# Designing a nanobody against an HPt domain-containing protein

Target, an HPt domain-containing protein: MKHWLKKDRTGEQESHHSESSGHSLQVFNYNDFLDRVMGDKELAMSILEEFTELIGQHAEKLRQAVESGDHETVRQIGHMIKGESGNISAPALYESAYAMEKSGKTQDRAEQQALLPTLLENIETLKKVIRETVQKRSR

Starting nanobody: QLQLVESGGGLVQAGGSMRLSCAASGFTNATIVGWHRQAPGKQRELVAKIKDDKTHYDDSVKGRFTISRDNTKNTVYLQMNSLKVEDTAVYYCAAVGTEPLNVNQYWGQGTQVTVSS

Predicted structure:
């Protein structure tokens, strides 16, 4: 699960940023996520709905942990968001969460504060894209 | 966590039949089990999948291949009939585990199927 392009063979990638390198990471790769569940749209939609509820809760806990200087909670929540974003093929959030997890490990509050705005914006953008995807598919 | 072991591959004449087995080991909560194949120089493709009692097949194998599951043995089978040379590939068993908050794909090591004319 560490490779964002698990089916990164020729020609069939969809990307919001149309780049395969580290310049600009994709927000959400729906086709990759659908492939991860072997094309099962009902299961995919159910997972996406659950994700949007959970990620909002984690974002609020992360904000509070950064504000209070709770480095271990920052590490733990960064790790959880990294795993959750990987599960649904969301590389932009995955990388932001990975950086936040590392800043918690190194107890670097200045880095945590520097990373937080981008990570929260990535979460809000991803939630919007997911909700639009779910509404479209659920009729 | 979930480990998959394929068996049953080998050499078979065109028009023949072969059954592949995919045995799960360890603690299993696989929601979907499927067979993929990859021919030389081609992309890996889903051949068949099973979720509960529902099955799905790629058009190239419909009517010739049957996926089934024996829950008492934690084993999924792919029965392949009327085999063609173009069915030659490495066949992989895959499963999707959906324990709460964790969607993981699990893959076996693959088994070679060679169909000779």
């Amino acid at each position: 699960m560490k490779h964002w392009l698990k089916k990164d063979r020729t020609g069939e990638q969809e990307s919001h940023h149309s780049e395969s390198s580290g310049h600009s990471l994709q927000v959400f790769n729906y086709n990759d996520f659908l492939d991860r569940v072997m094309g099962d749209k009902e299961l995919a939609m159910s997972i996406l709905e659950e994700f949007t509820e959970l990620i909002g809760q984690h974002a609020e806990k992360l904000r509070q942990a950064v504000e209070s200087g709770d480095h271990e909670t920052v590490r733990q929540i960064g790790h959880m968001i990294k795993g959750e974003s990987g599960n649904i093929s969301a590389p932009a959030l995955y990388e932001s969460a990975y950086a936040m997890e590392k800043s918690g490990k190194t107890q670097d509050r200045a880095e945590q504060q520097a990373l937080l705005p981008t990570l929260l914006e990535n979460i809000e953008t991803l939630k919007k894209v997911i909700r639009e995807t779910v509404q479209k598919r659920s009729r | 966590q979930l480990q998959l072991v394929e068996s049953g591959g080998g050499l078979v004449q065109a028009g023949g039949s072969m059954r592949l087995s995919c045995a799960a080991s360890g603690f299993t909560n696989a929601t979907i089990v499927g067979w993929h194949r990859q021919a030389p120089g081609k992309q890996r493709e889903l051949v068949a999948k099973i979720k509960d009692d529902k099955t799905h097949y790629d058009d190239s194998v419909k009517g010739r291949f049957t996926i089934s599951r024996d829950n008492t043995k934690n084993t999924v089978y792919l029965q392949m009939n009327s085999l063609k040379v173009e069915d030659t590939a490495v066949y992989y068993c895959a499963a999707v585990g959906t324990e709460p908050l964790n969607v993981n794909q699990y893959w076996g090591q693959g088994t070679q199927v060679t169909v000779s004319s």

The target site is mostly helical, with a loop at M38, G39 and D40. It mixes hydrophobic residues (F33, V37, M38, L43, I47, F51, L54) with charged and polar ones, including R36, E42, E50 and N87.

Numbering is sequential along each chain, not by an antibody scheme. All structures and binding effects are computed, not measured, and may be mistaken. Each round is compared with the reference, the best design so far.

## Round 1

Q: Binder V103 touches target I47 and N87, binder Q105 lies against target R36, and both hydrogen-bond to R36. What is the net effect of V103A/Q105H?

A: A predicted loss in binding, so the reference stays. H105 still bonds to target R36, but A103 loses its backbone bond and only grazes target I47 and N87. Alanine is probably too small, though neither mutation is tested alone.

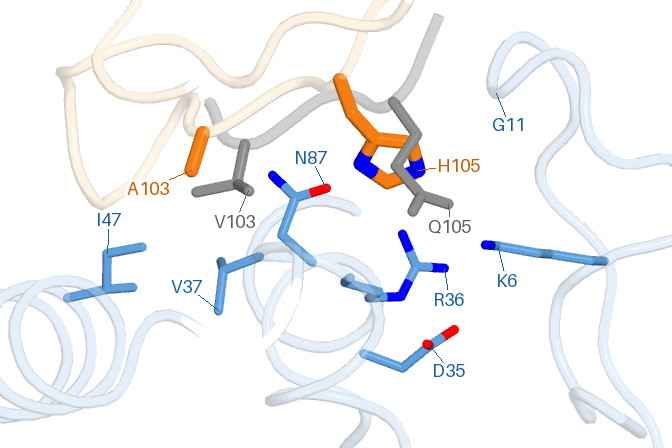
V103A/Q105H near target R36, I47 and N87, with old side chains gray, new ones orange and target residues blue. Only one of the repeated predictions is pictured each time, with dashes for its possible hydrogen bonds; the text follows the consensus of the predictions, so the two can differ.

## Round 2

Q: Binder P100, in CDR3, has no lasting target contact. Give me a call on P100G: keep, cut, or indifferent?

A: Keep; predicted binding improves, making this the reference. G100 only brushes target E50, but binder K54 gains a salt bridge to target E42, binder L101 reaches target I47, and binder V103 shifts from target I47 to V37. Replacing rigid proline may let the loop settle better.

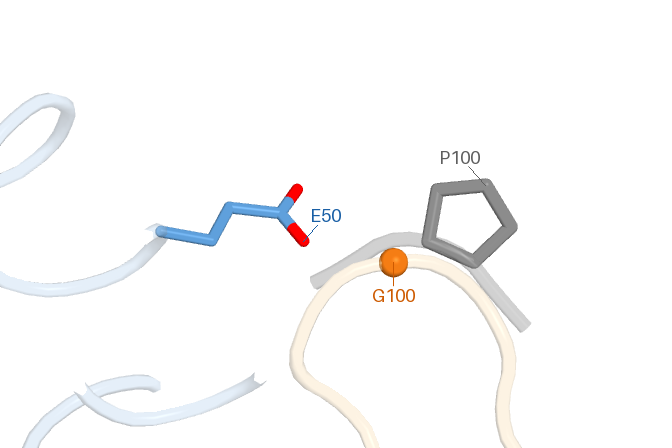
P100G beside target E50.

## Round 3

Q: Binder K51, in CDR2, forms salt bridges with target D40 and E42. Binder L101, in CDR3, contacts target I47, E50, F51, L54 and E84. Might K51T/L101Q bind more poorly?

A: Yes, poorer binding is expected, and the pair is dropped. T51 loses both salt bridges, while Q101 keeps only the backbone hydrogen bond to target N87. Lost charge pairing, lost packing or both could be responsible.

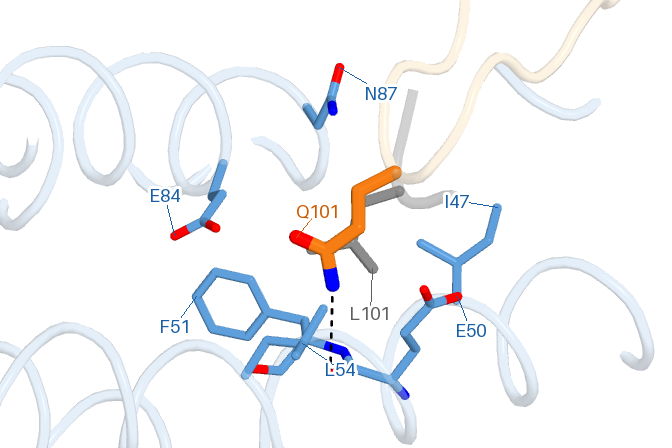
L101Q among target I47, E50, F51, L54, E84 and N87.

## Round 4

Q: Binder V33, in CDR1, just grazes target M38. If I order V33L, should it bind better or worse than the reference?

A: Neither; predicted binding is about the same, and V33 stays. Leucine also scarcely reaches target M38, so its extra carbon seems to add nothing.

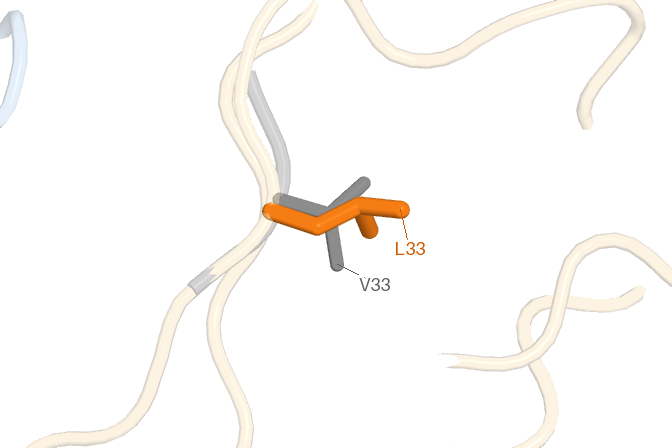
V33L, with no target residue close enough to draw.

## Round 5

Q: Binder D53, in CDR2, makes no consistent contact, and binder V103 rests on target V37. What does D53G/V103I do to affinity?

A: It raises predicted affinity, and both mutations enter the reference. I103 contacts target F33, R36, V37 and I47. Binder I32 replaces binder V96 against target V37, while binder K54 loses its salt bridge and binder L101 leaves target I47. Isoleucine plausibly fills this largely hydrophobic patch better, though D53G may contribute.

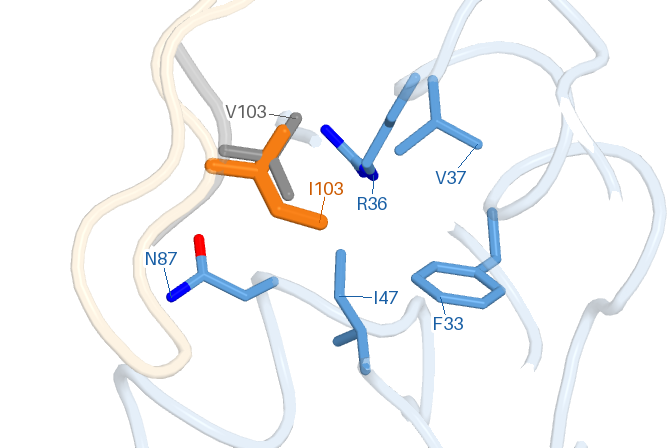
V103I among target F33, R36, V37, I47 and N87.

## Round 6

Q: In CDR3, binder T98 skims target L43 and I47, while binder L101 lies against target E50, F51, L54 and E84. If I introduce T98V/L101T, does binding go down?

A: No, it is predicted to go up, and this becomes the reference. V98 settles against target I47. T101 keeps target E50 and F51 and the backbone bond to N87. Swapping a hydroxyl for a methyl at 98 probably suits its hydrophobic neighbor, but the two effects cannot be separated.

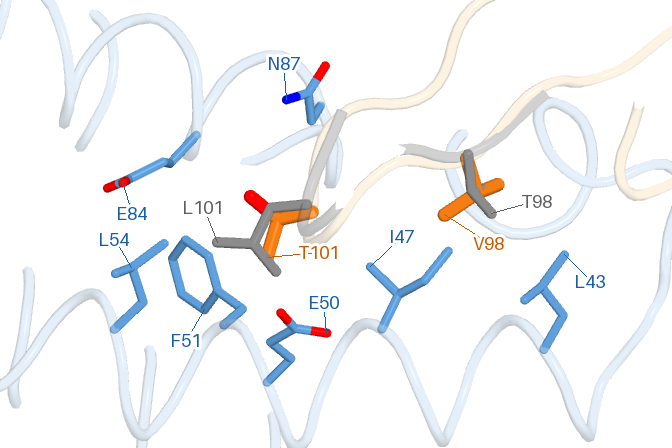
T98V/L101T near target L43, I47, E50, F51 and N87.

## Round 7

Q: In CDR1, binder T31 touches target L43, and binder I32 nestles among target V37, M38, D40 and L43. What is the net effect of T31S/I32D?

A: A large predicted loss in binding; neither is kept. S31 loses its contact, D32 sits near the like charge of target D40, and binder K49 lets go of target M38. Repulsion and lost hydrophobic packing probably outweigh the contacts gained elsewhere.

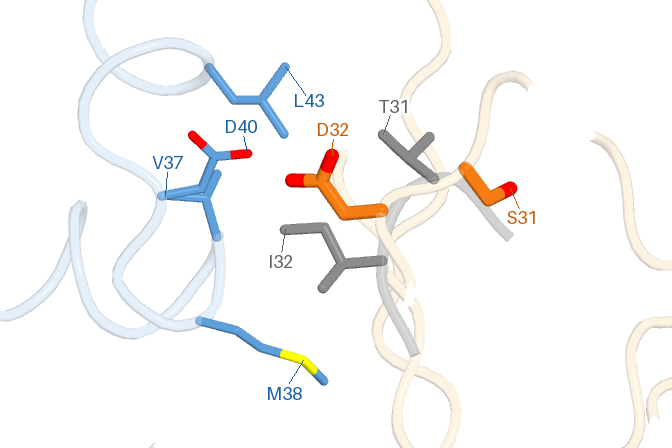
T31S/I32D near target V37, M38, D40 and L43.

## Round 8

Q: Binder K49, in CDR2, lies against target M38, hydrogen-bonds to its backbone and pairs with target D40. Binder Q105 touches target R36. What is the call on K49N/Q105Y: keep, cut, or indifferent?

A: Cut; predicted binding worsens sharply. N49 retains only the hydrogen bond, while Y105 still touches target R36. Binder I103 trades target V37 for N87. Losing lysine's reach and charge is a likely cause, although tyrosine may share the blame.

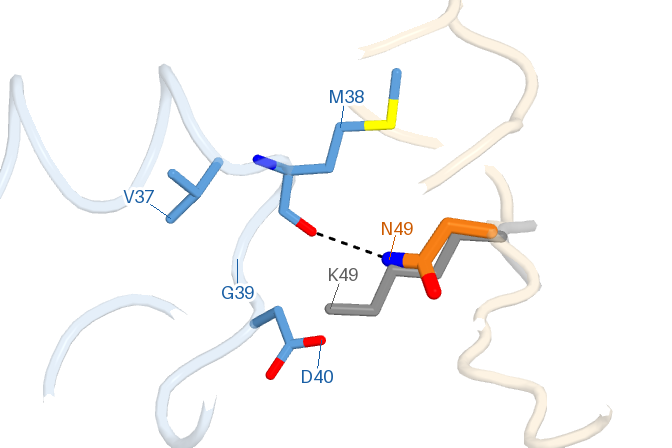
K49N beside target V37, M38, G39 and D40.

## Round 9

Q: Binder I32 contacts target V37, M38, D40 and L43, while binder V33 hardly meets target M38. Might I32R/V33W bind more poorly?

A: Yes, much poorer binding is expected, so the reference stands. R32 forms a salt bridge with target D40 and keeps L43, but leaves V37 and M38. Binder K49 loses its own bridge, and W33 remains marginal. The new charge pair seems a poor trade, and tryptophan's bulk may also matter.

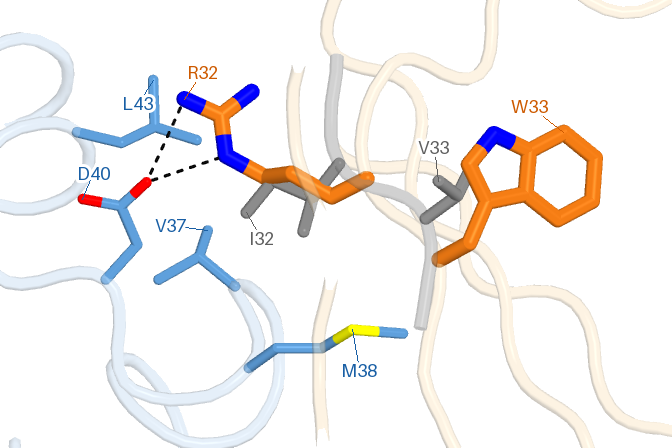
I32R/V33W near target V37, M38, D40 and L43.

## Round 10

Q: Binder G34, in CDR1, lightly touches target M38, and binder N102, in CDR3, hydrogen-bonds to target N87. Would G34R/N102P bind better or worse than the reference?

A: Far worse, by prediction, and it is discarded. The variant cannot be placed reliably on the target, so contacts offer no explanation. Arginine might crowd glycine's small space, or proline might distort CDR3.

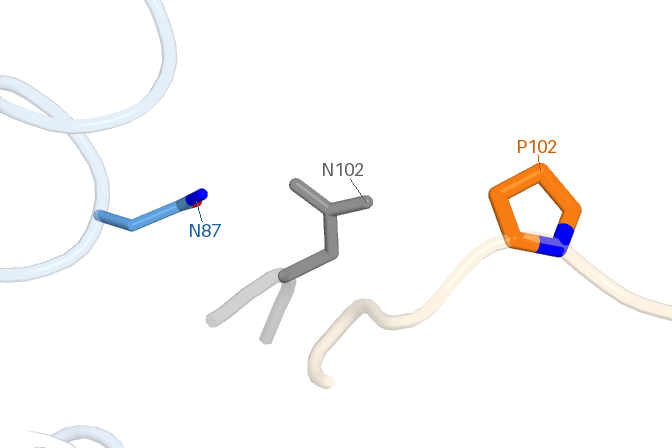
N102P near target N87, with the variant laid onto the reference's pose.

## Round 11

Q: In CDR3, binder A95 grazes target M38, and binder I103 contacts target F33, R36, V37 and I47. What does A95V/I103Y do to affinity?

A: It greatly reduces predicted affinity, and neither is retained. V95 stays peripheral. Y103 keeps isoleucine's partners and adds hydrogen bonds to target R36 and N87. However, binder T31, I32 and V98 lose target L43, V37 and I47, respectively. Added bulk at either position may push the loops out of place.

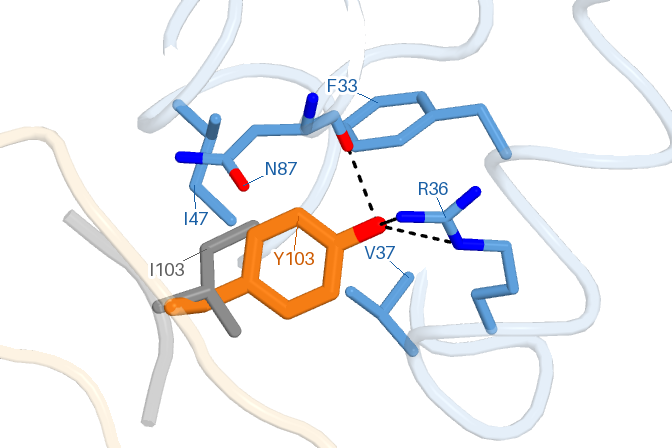
I103Y among target F33, R36, V37, I47 and N87.

## Round 12

Q: Binder V96, in CDR3, rests on target M38. If I introduce V96M, does binding go down?

A: Yes, it is predicted to drop, so V96 stays. M96 reaches target V37, M38 and L43, but binder T31 loses target L43 and binder I32 loses target V37. The longer side chain appears to compete with CDR1 for the same surface.

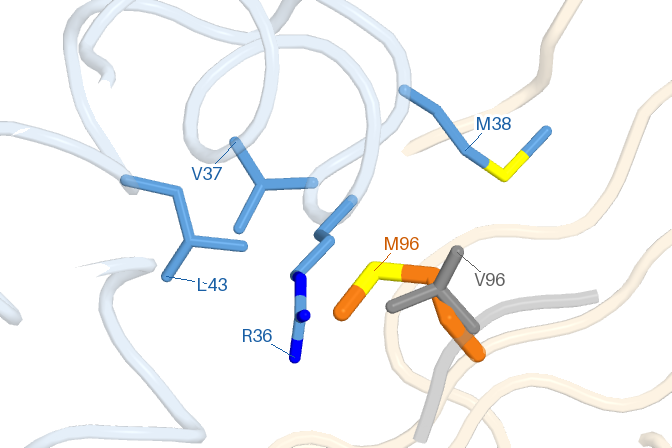
V96M near target R36, V37, M38 and L43.

## Round 13

Q: Binder N102 hydrogen-bonds to target N87, and binder Q105 lies along target R36. What is the net effect of N102D/Q105L?

A: A large predicted loss in binding; the reference holds. D102 still bonds to target N87, while L105 only skims target R36 and M38. Looser packing may hurt, as may adding negative charge at an acidic site, but the contacts do not settle the cause.

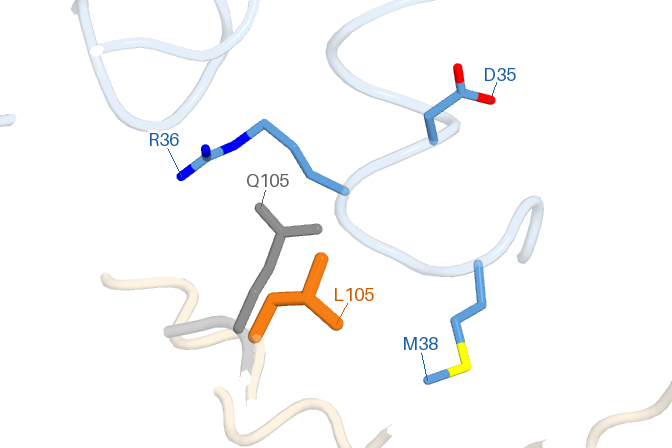
Q105L near target D35, R36 and M38.

## Round 14

Q: Binder I32 sits against target V37, M38, D40 and L43. Give me a call on I32Q: keep, cut, or indifferent?

A: Cut; predicted binding is far worse. Q32 touches target M38 and hydrogen-bonds to D40, but loses V37 and L43. Binder T31, K49 and K51 also lose interactions. This lone mutation suggests that hydrophobic packing at 32 supports its neighbors, consistent with the aspartate and arginine variants.

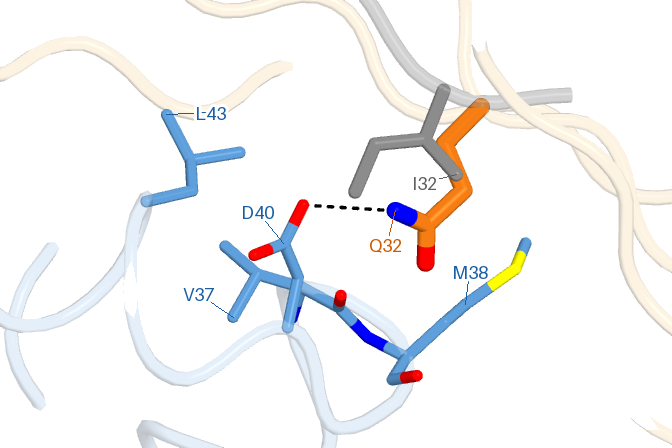
I32Q among target V37, M38, D40 and L43.

## Round 15

Q: Binder Q105, in CDR3, leans on target R36. Might Q105E bind more poorly?

A: No; predicted binding is similar, and Q105 stays. E105 forms salt bridges with target R9 and R36, and binder R44 meets target R9. The cost of stripping water from these charges may cancel their attraction.

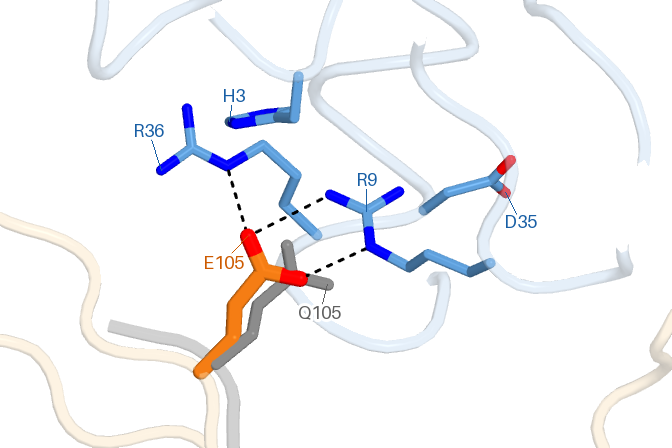
Q105E near target H3, R9, D35 and R36.

## What this target wants

The best design carries D53G/T98V/P100G/L101T/V103I. It is predicted to bind far better than the start, with a confidently modelled interface.

Final nanobody: QLQLVESGGGLVQAGGSMRLSCAASGFTNATIVGWHRQAPGKQRELVAKIKDGKTHYDDSVKGRFTISRDNTKNTVYLQMNSLKVEDTAVYYCAAVGVEGTNINQYWGQGTQVTVSS

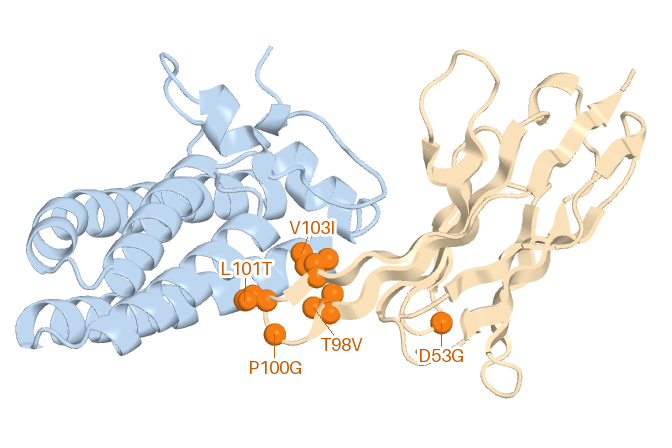
The final complex, with the target pale blue, the binder pale orange and side chains that differ from the start as orange spheres.

The predictions favor branched hydrophobic side chains of moderate size at the center: binder I32 and V96 around target M38, binder V98 on target I47, and binder I103 across target F33, V37 and I47. Only positions 32 and 96 among these are tested alone.

Around that center, they favor binder lysines 49 and 51 facing target D40, with K51 also reaching target E42. Binder T101 and N102 hydrogen-bond to target N87, and glycine is preferred to proline at binder 100. Binder 105 accepts glutamine or glutamate beside target R36.

They disfavor polar or charged residues at binder 32 and methionine at 96. Paired mutations also caution against removing either lysine, replacing N102, or putting alanine or tyrosine at 103. Extra contacts do not ensure better predicted binding, especially when they displace existing packing.